# Mutations in a nanobody designed against an anti-sigma factor antagonist

The starting design is a 113-residue nanobody (VHH), modelled against a helix and neighbouring strand of an anti-sigma factor antagonist from Micrococcales.

Target sequence, possibly one domain of the protein: MGRLRPRGVERDHPGRALSWPQGPVHRRKADRPVNLTVTSGSAYAVIALEGRLTAPGVPRLRSAISELVDGGSNRVVIDLAGTEFVDSSGLGALIGGLKSARLAGGDLRIARVTEPVRRVLKLTNLDRVLREYDTVEAAFDER

Starting nanobody: EVQLVESGGGVVQPGGSLRLSCVASRIISSSSSRAWYRQTPGNQRDWLATILKDGYIIYADSVKGRFTVSRDNAKNTVYLQMNSLRPEDTALYYCRDSKRGYWGQGTLVTVSS

Backbone model:
């Protein structure tokens, strides 16, 4: 792990303020619910997430997956290109959705996973259950 | 028991508009989401849109931009405003309480010239 050798001048960089996030401010580190866009196709449906997948957004994701599965779209791709963070609640929603899709005879797969989210999947060993794909189109390309 | 009643269906020409209503007979609106579906004979129900407890609305791609969901909590009613109707929108339209899985009886929309 590249610690560049200089002893004693190293500093932890735990998120010092960088040029002042001076926008319309407030207590905004609060979790805003993730936004999502649903696109249905004949082969699979896509739920594209934008923002942080954490507890406040879980009802949105669970609902989208449930409505797709109950409506007959049991092959679901979660597009994570716009998601930079996921917590344990968000992971639970993905796993719950996977279970639902599989019980309906389909599957739930994730695509375009960002590096921070990939690290969480790896640390929690959920990368063994939620296989990631490089593109949305590859997720259900079974050839 | 929870009861869901759809209304507002009818016959309309292509390009026309209709507003459907879904009235729930119980006060559980703060804890449940409501969804709209439609079904044609011989086919599975198609999900159209869902309004969640927090007011967030998810639309299926097929109706985005033409259909709008709104809610009146005082009347425990969810609406589906359908604009620019096409013959392909002819179907039986259902309301669903996703938390308990209850369905309404449906209201028929016919779009024909």

Numbering is sequential along each chain and follows no antibody scheme. All structures and outcomes are computed rather than measured, with each effect drawn from a comparison of predicted interfaces.

In the binder's CDR2, L52 rests on target P59, R60 and S63, and D54 forms a salt bridge with R60. Binder Y56 lies against target N35, L36 and R60 and hydrogen-bonds to the L36 backbone, while binder I58 meets L36 and A64. From the framework, Y37 hydrogen-bonds to target E67, W47 covers V38, E67 and L68, and D61 touches T39. In CDR3, R96 pairs with target D70, and S98 hydrogen-bonds to E67.

Every mutation is in the binder, and each candidate is built on the running best, initially this design.

## R34M+K99S+R100N

Variant R34M+K99S+R100N is predicted to be an improved binder and becomes the running best. None of these CDR1 and CDR3 positions holds a steady target contact before or after, although binder T50 now settles against target E67. Removing three positive charges may help indirectly, but no single mutation can be credited.

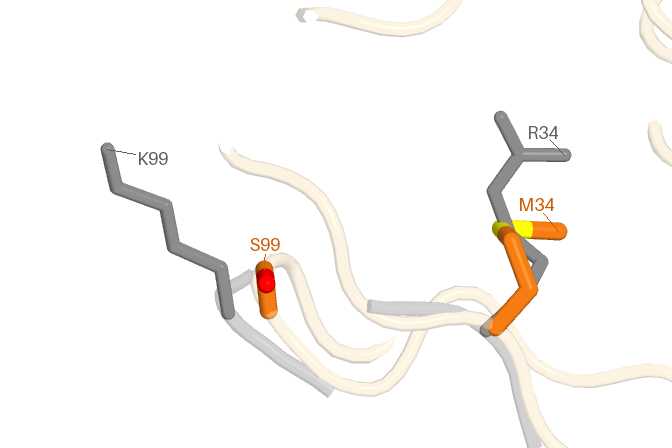
R34M and K99S, with old side chains gray and new ones orange; target residues, blue in the close-ups, are too distant to appear here. Each close-up shows one of several predicted models, with close polar atoms joined by dashes; a bond that most other predictions lack is treated as absent in the text.

## A35V+Y56W

The A35V+Y56W variant, modelled with the target, is seemingly a far weaker binder. In the running best, A35 grazes target E67, and Y56 fits against N35 and R60 while bonding to the L36 backbone. The candidate has no reliable pose. Tryptophan is bulkier and lacks the tyrosine hydroxyl, and valine may crowd E67, so either could be responsible.

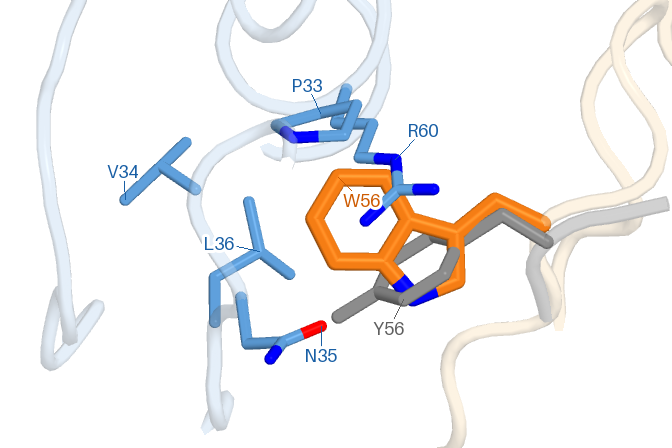
Y56W laid onto the earlier pose, beside target P33, V34, N35, L36 and R60.

## L52D+Y56G+S98F

The binder carrying L52D+Y56G+S98F is predicted to fall far short of the running best. It cannot be placed with confidence. Aspartate puts a charge where leucine lay against target P59, R60 and S63, glycine removes the ring beside N35, and phenylalanine lacks serine's hydroxyl for bonding to E67. Any of these could undermine the interface.

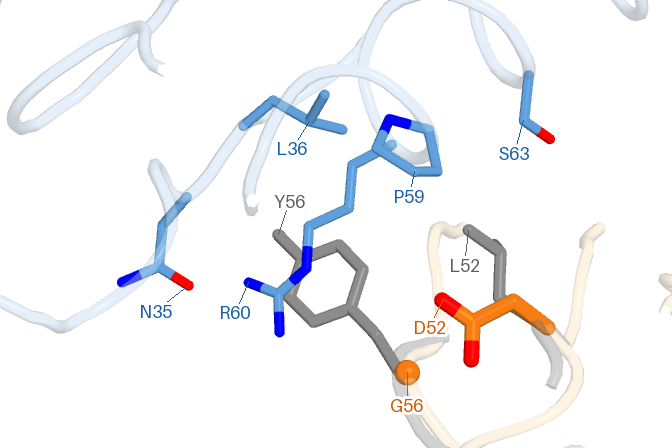
L52D and Y56G overlaid on the earlier pose, with target N35, L36, P59, R60 and S63.

## S99D

The complex bearing S99D is expected to be tighter than with the running best, and the mutation is carried forward. Neither serine nor aspartate at this CDR3 position steadily touches the target, so contacts do not explain the gain. The added negative charge might influence the loop that presents binder R96 and S98.

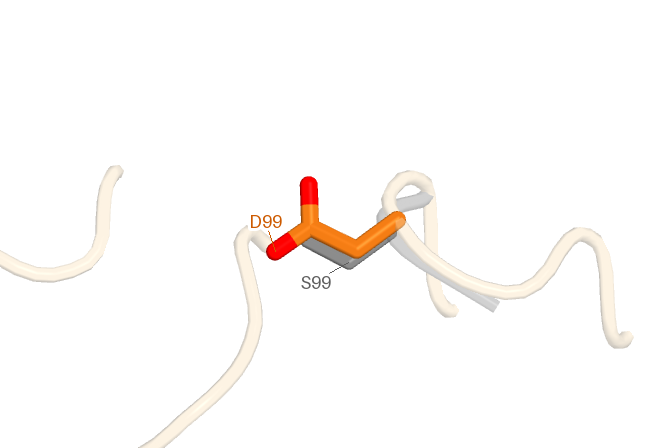
S99D, with no target residue near enough to draw.

## T50Y+Y56E

With T50Y+Y56E in place, the modelled binder appears to greatly underperform the running best. Binder T50 previously touched and hydrogen-bonded to target E67, and Y56 lay against N35, L36 and R60. No dependable pose remains. Tyrosine may be too large for the threonine's space, while glutamate offers no aromatic face, whatever its attraction to R60.

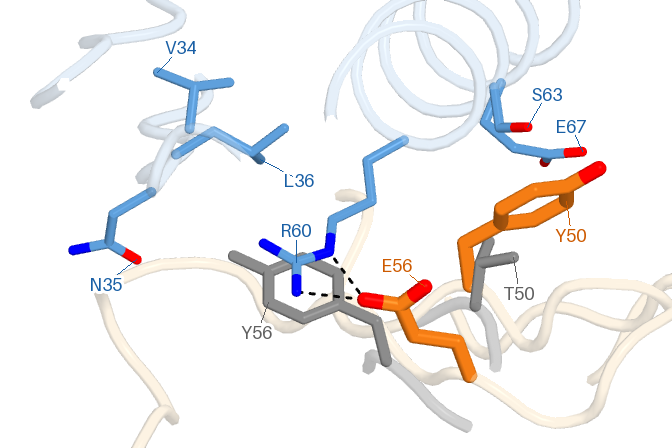
Y56E and T50Y with target V34, N35, L36, R60, S63 and E67.

## M34R+N100R

Variant M34R+N100R behaves in the prediction as a severely compromised binder. These positions, restored to their starting arginines, still make no steady target contact. Elsewhere, binder T50 loses its hydrogen bond to E67, L52 leaves P59, and Y56 no longer packs against L36. This suggests that charge or bulk outside the interface can alter how it seats.

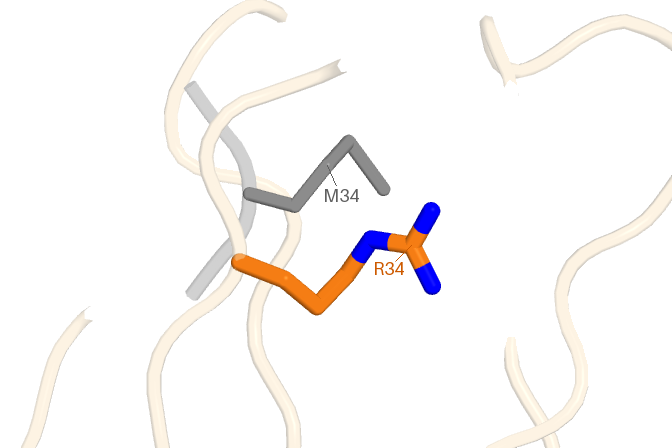
M34R, with no target residue within drawing range.

## S31T

The S31T variant, modelled in the complex, is seemingly no different as a binder, and the running best keeps serine. Neither side chain steadily engages the target, so an extra methyl group at this CDR1 position probably has little to disturb.

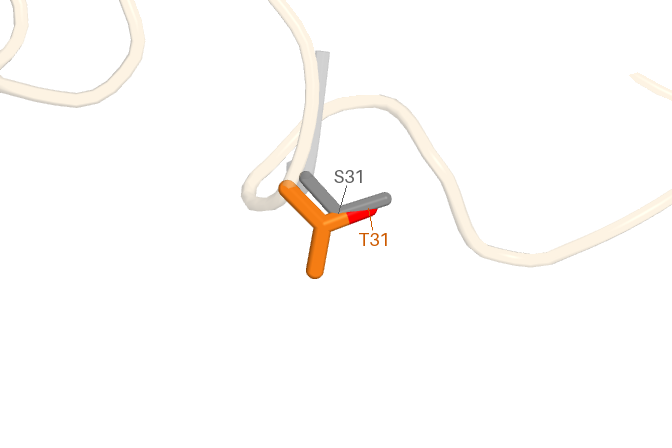
S31T, with the target too distant to draw.

## D54Q+Y56R+I58E

The binder carrying D54Q+Y56R+I58E is computed to bind far less well than the running best. Its placement is uncertain. Glutamine removes the charge that paired with target R60, arginine brings a like charge near that residue, and glutamate replaces a hydrophobic contact with L36 and A64. Each is a plausible cause, but their effects cannot be separated.

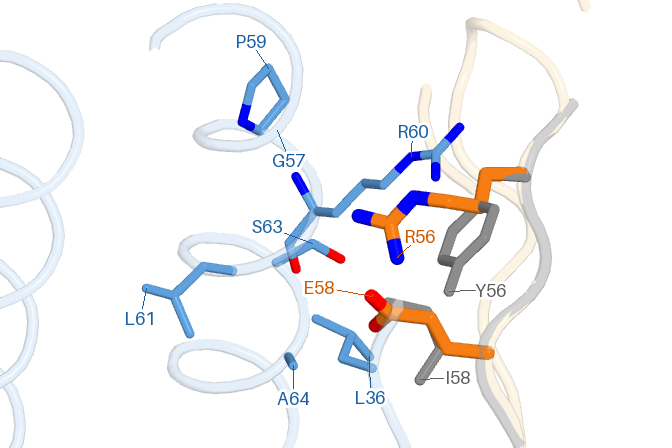
I58E and Y56R on the earlier pose, near target residues including L36, R60 and A64.

## L52D+R96E+S98G

The predicted complex with L52D+R96E+S98G is likely much looser than with the running best. There, binder R96 forms salt bridges with target E67 and D70, and S98 also bonds to E67. The candidate finds no trustworthy pose. Glutamate probably repels this acidic patch, glycine gives up the hydroxyl, and aspartate sacrifices leucine's nonpolar surface at target P59.

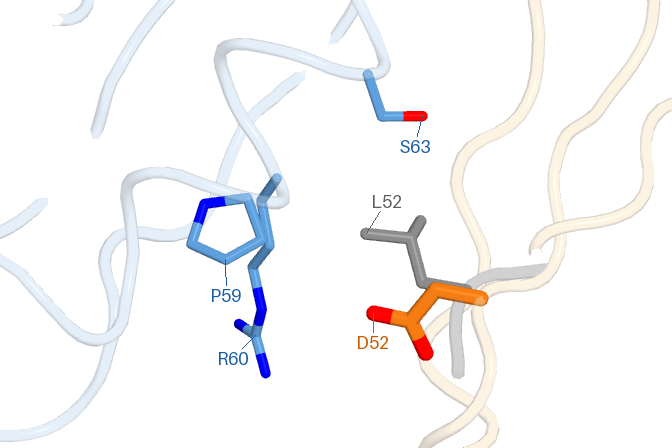
L52D superimposed on the earlier pose, with target P59, R60 and S63.

## S31G+K53S+N100R

With S31G+K53S+N100R in place, the binder is predicted to underperform the running best. None of these positions has a steady target contact in either design, leaving the decline unexplained by contacts. Arginine at binder position 100 is shared with M34R+N100R, which makes it a suspect, though neither candidate isolates it.

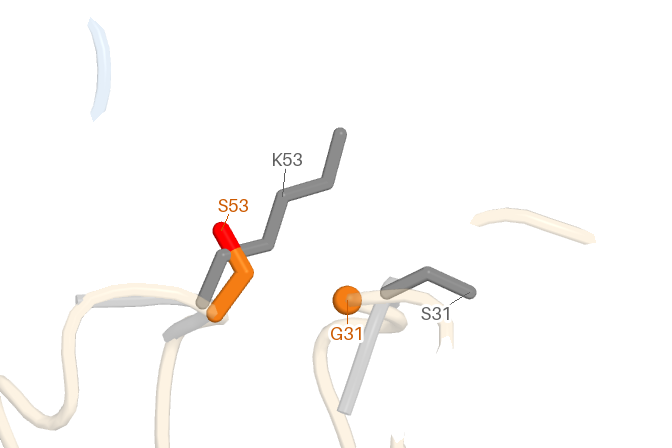
S31G and K53S, with no target residue close enough to show.

## T50H+Y56E+S98Y

Variant T50H+Y56E+S98Y is modelled as a heavily compromised binder. No clear pose emerges. Binder T50 and S98 both offered small hydroxyl side chains to target E67, and larger rings may be unable to reproduce that geometry. Glutamate again removes the tyrosine ring from target N35, L36 and R60.

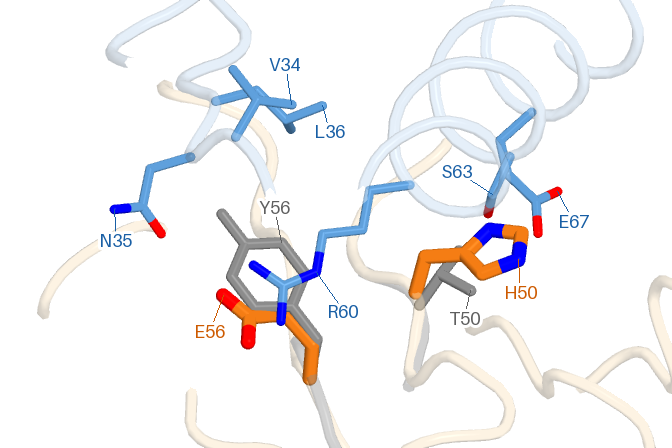
Y56E and T50H laid onto the earlier pose, with target V34, N35, L36, R60, S63 and E67.

## K53P+I57L

The complex bearing K53P+I57L is predicted to be tighter, and this candidate becomes the running best. Neither CDR2 position steadily contacts the target before or after, and binder Y37 loses its packing against E67 while keeping its hydrogen bonds. Contacts therefore do not account for the gain. Both mutations sit between interface residues, so proline's rigidity, the lost positive charge or leucine's shape might help position those neighbours.

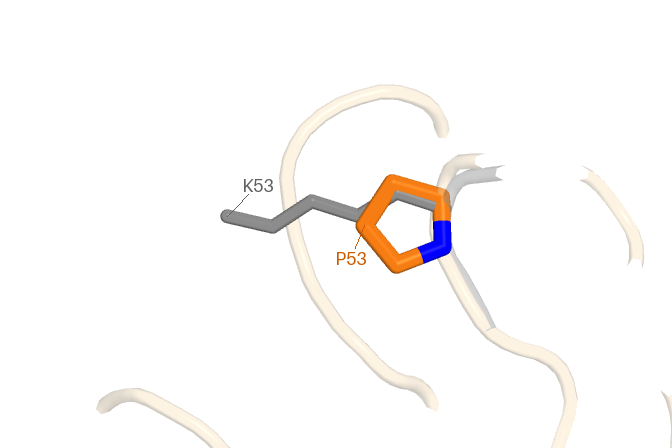
K53P, with no target residue near enough to include.

## Y56N

The Y56N variant is, as modelled, a much weaker binder. Tyrosine hydrogen-bonded to target N35 and the L36 backbone and lay against L36 and R60, whereas asparagine keeps only the R60 contact. The pose shifts: binder D54 loses its salt bridge to R60, W47 leaves L68, and T50 stops packing against E67. New contacts from binder I58 to R60 and D61 to T37 do not compensate. This isolated change suggests that the tyrosine holds the wider interface in register.

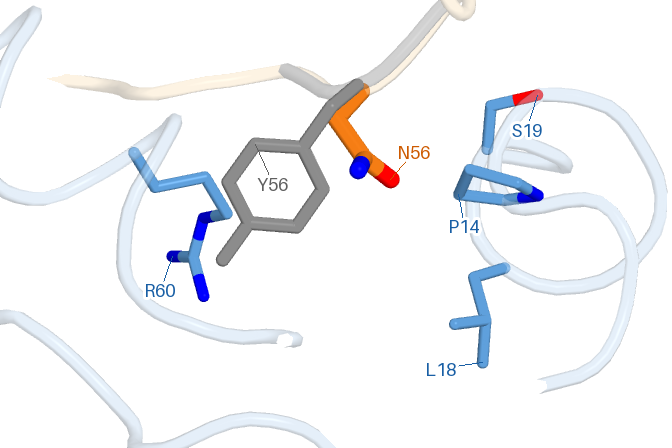
Y56N, with the old binder laid onto the new pose and target P14, L18, S19 and R60 drawn.

## S33K+R96S

The binder carrying S33K+R96S is expected to trail the running best by a wide margin. Binder S33 only brushed target S63, and lysine now forms a salt bridge with E67. Serine at position 96, however, loses arginine's hold on both E67 and D70. A positive charge supplied from CDR1 apparently cannot replace one that spans both acids.

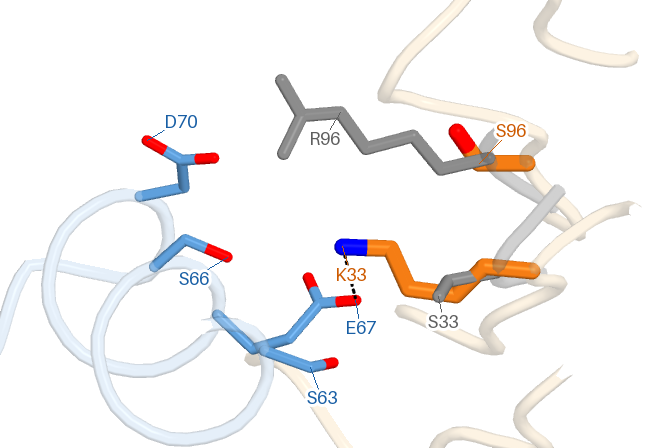
S33K and R96S with target S63, S66, E67 and D70.

## L52S+D54P

The computed complex with L52S+D54P is likely far looser than with the running best. Its geometry is unresolved. Serine offers little of the surface that leucine laid against target P59, R60 and S63, and proline cannot form the salt bridge to R60. A second proline directly after binder P53 may also distort CDR2.

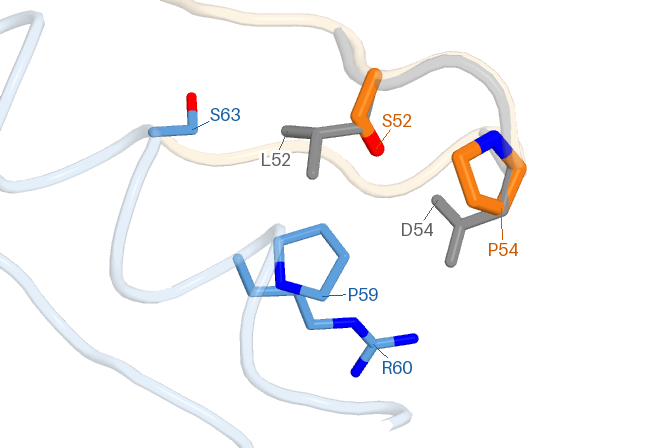
L52S and D54P on the earlier pose, beside target P59, R60 and S63.

## Y56I+R96T

With Y56I+R96T in place, predicted binding drops far below that of the running best. No convincing pose is found. Isoleucine is hydrophobic but has no side-chain group to hydrogen-bond with the target strand at N35 and L36. Threonine is uncharged and probably too short to span E67 and D70.

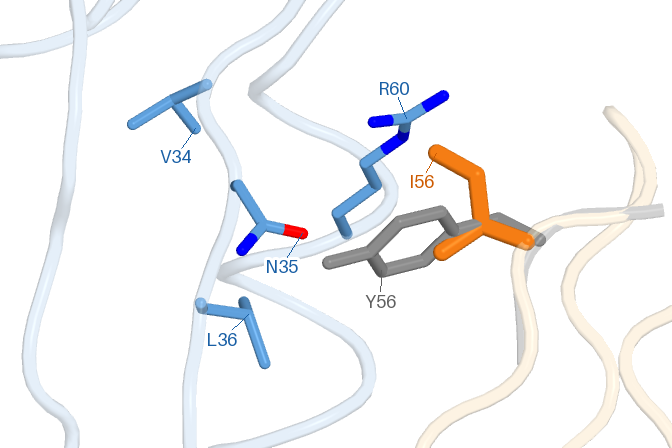
Y56I overlaid on the earlier pose, with target V34, N35, L36 and R60.

## A35P+L52M

Variant A35P+L52M is predicted to be a much poorer binder. Proline presses on target E67, which alanine only grazed, while methionine keeps R60 and S63 but loses P59. Binder S33 and W47 gain hydrogen bonds to E67, and Y37 loses its bond to that side chain while gaining contact with G71. Binder I58 also leaves A64, and D61 loses a hydrogen bond to the S40 backbone. The new contacts seem to come at the expense of a better-fitting arrangement.

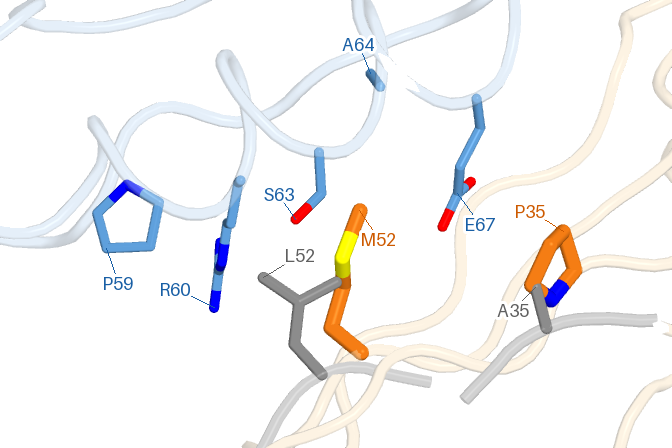
L52M and A35P with target P59, R60, S63, A64 and E67.

## A35Y+D54Q

The A35Y+D54Q variant, modelled with the target, seems a far weaker binder. It cannot be positioned reliably. Tyrosine may overfill the space that alanine occupied beside target E67, and neutral glutamine cannot preserve the salt bridge to R60.

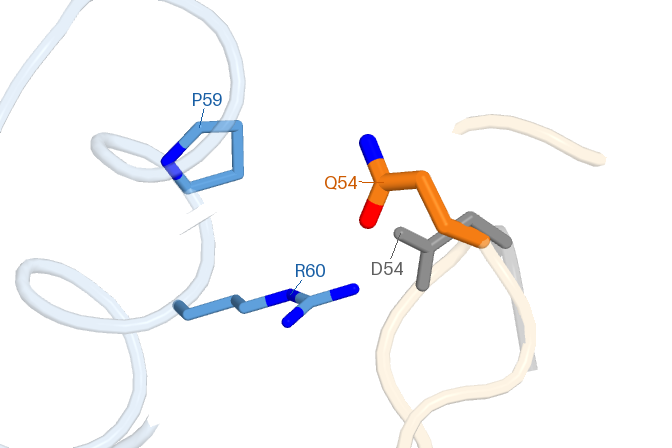
D54Q laid onto the earlier pose, with target P59 and R60.

## R34M+K53P+I57L+K99D+R100N

The overall best design accumulates R34M+K99S+R100N, then S99D, then K53P+I57L.

Final sequence: EVQLVESGGGVVQPGGSLRLSCVASRIISSSSSMAWYRQTPGNQRDWLATILPDGYLIYADSVKGRFTVSRDNAKNTVYLQMNSLRPEDTALYYCRDSDNGYWGQGTLVTVSS

Its interface is confidently modelled, and it is predicted to bind far better than the starting design, although none of its five changed residues steadily contacts the target.

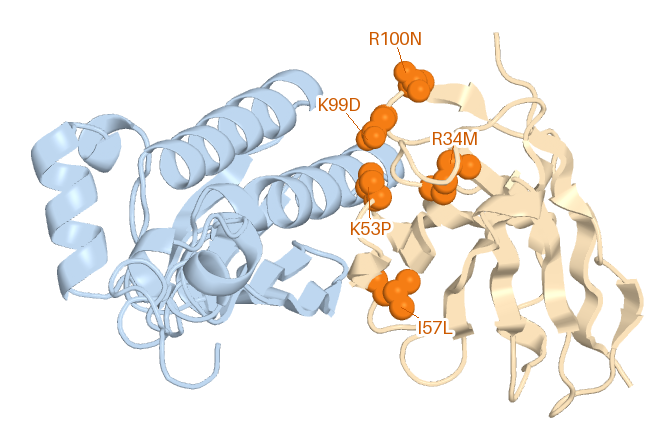
The whole final complex, with the target pale blue, the binder pale orange and side chains that differ from the start as orange spheres.

## What this target wants from a binder

The predictions favor tyrosine at binder position 56, combining ring packing with hydrogen bonds to the target strand at N35 and L36. Every candidate replacing it fares far worse, though only Y56N isolates the effect. Around it, they favor leucine at 52 against target P59, R60 and S63, aspartate at 54 opposite R60, and hydrophobic I58 over L36 and A64.

At the target's acidic E67 and D70, the favored arrangement is binder R96 spanning both, small hydroxyl side chains at 50 and 98, and a compact alanine at 35. Apart from Y56, these preferences rest on combined mutations. Framework Y37, W47 and D61 complete the interface, but no candidate tests them.

The predictions disfavor added bulk around target E67, loss of the charges facing R60 and D70, and restoring the binder's arginine pair at 34 and 100. They favor keeping the contact residues and adjusting their neighbours, where every retained step also makes the binder's net charge more negative.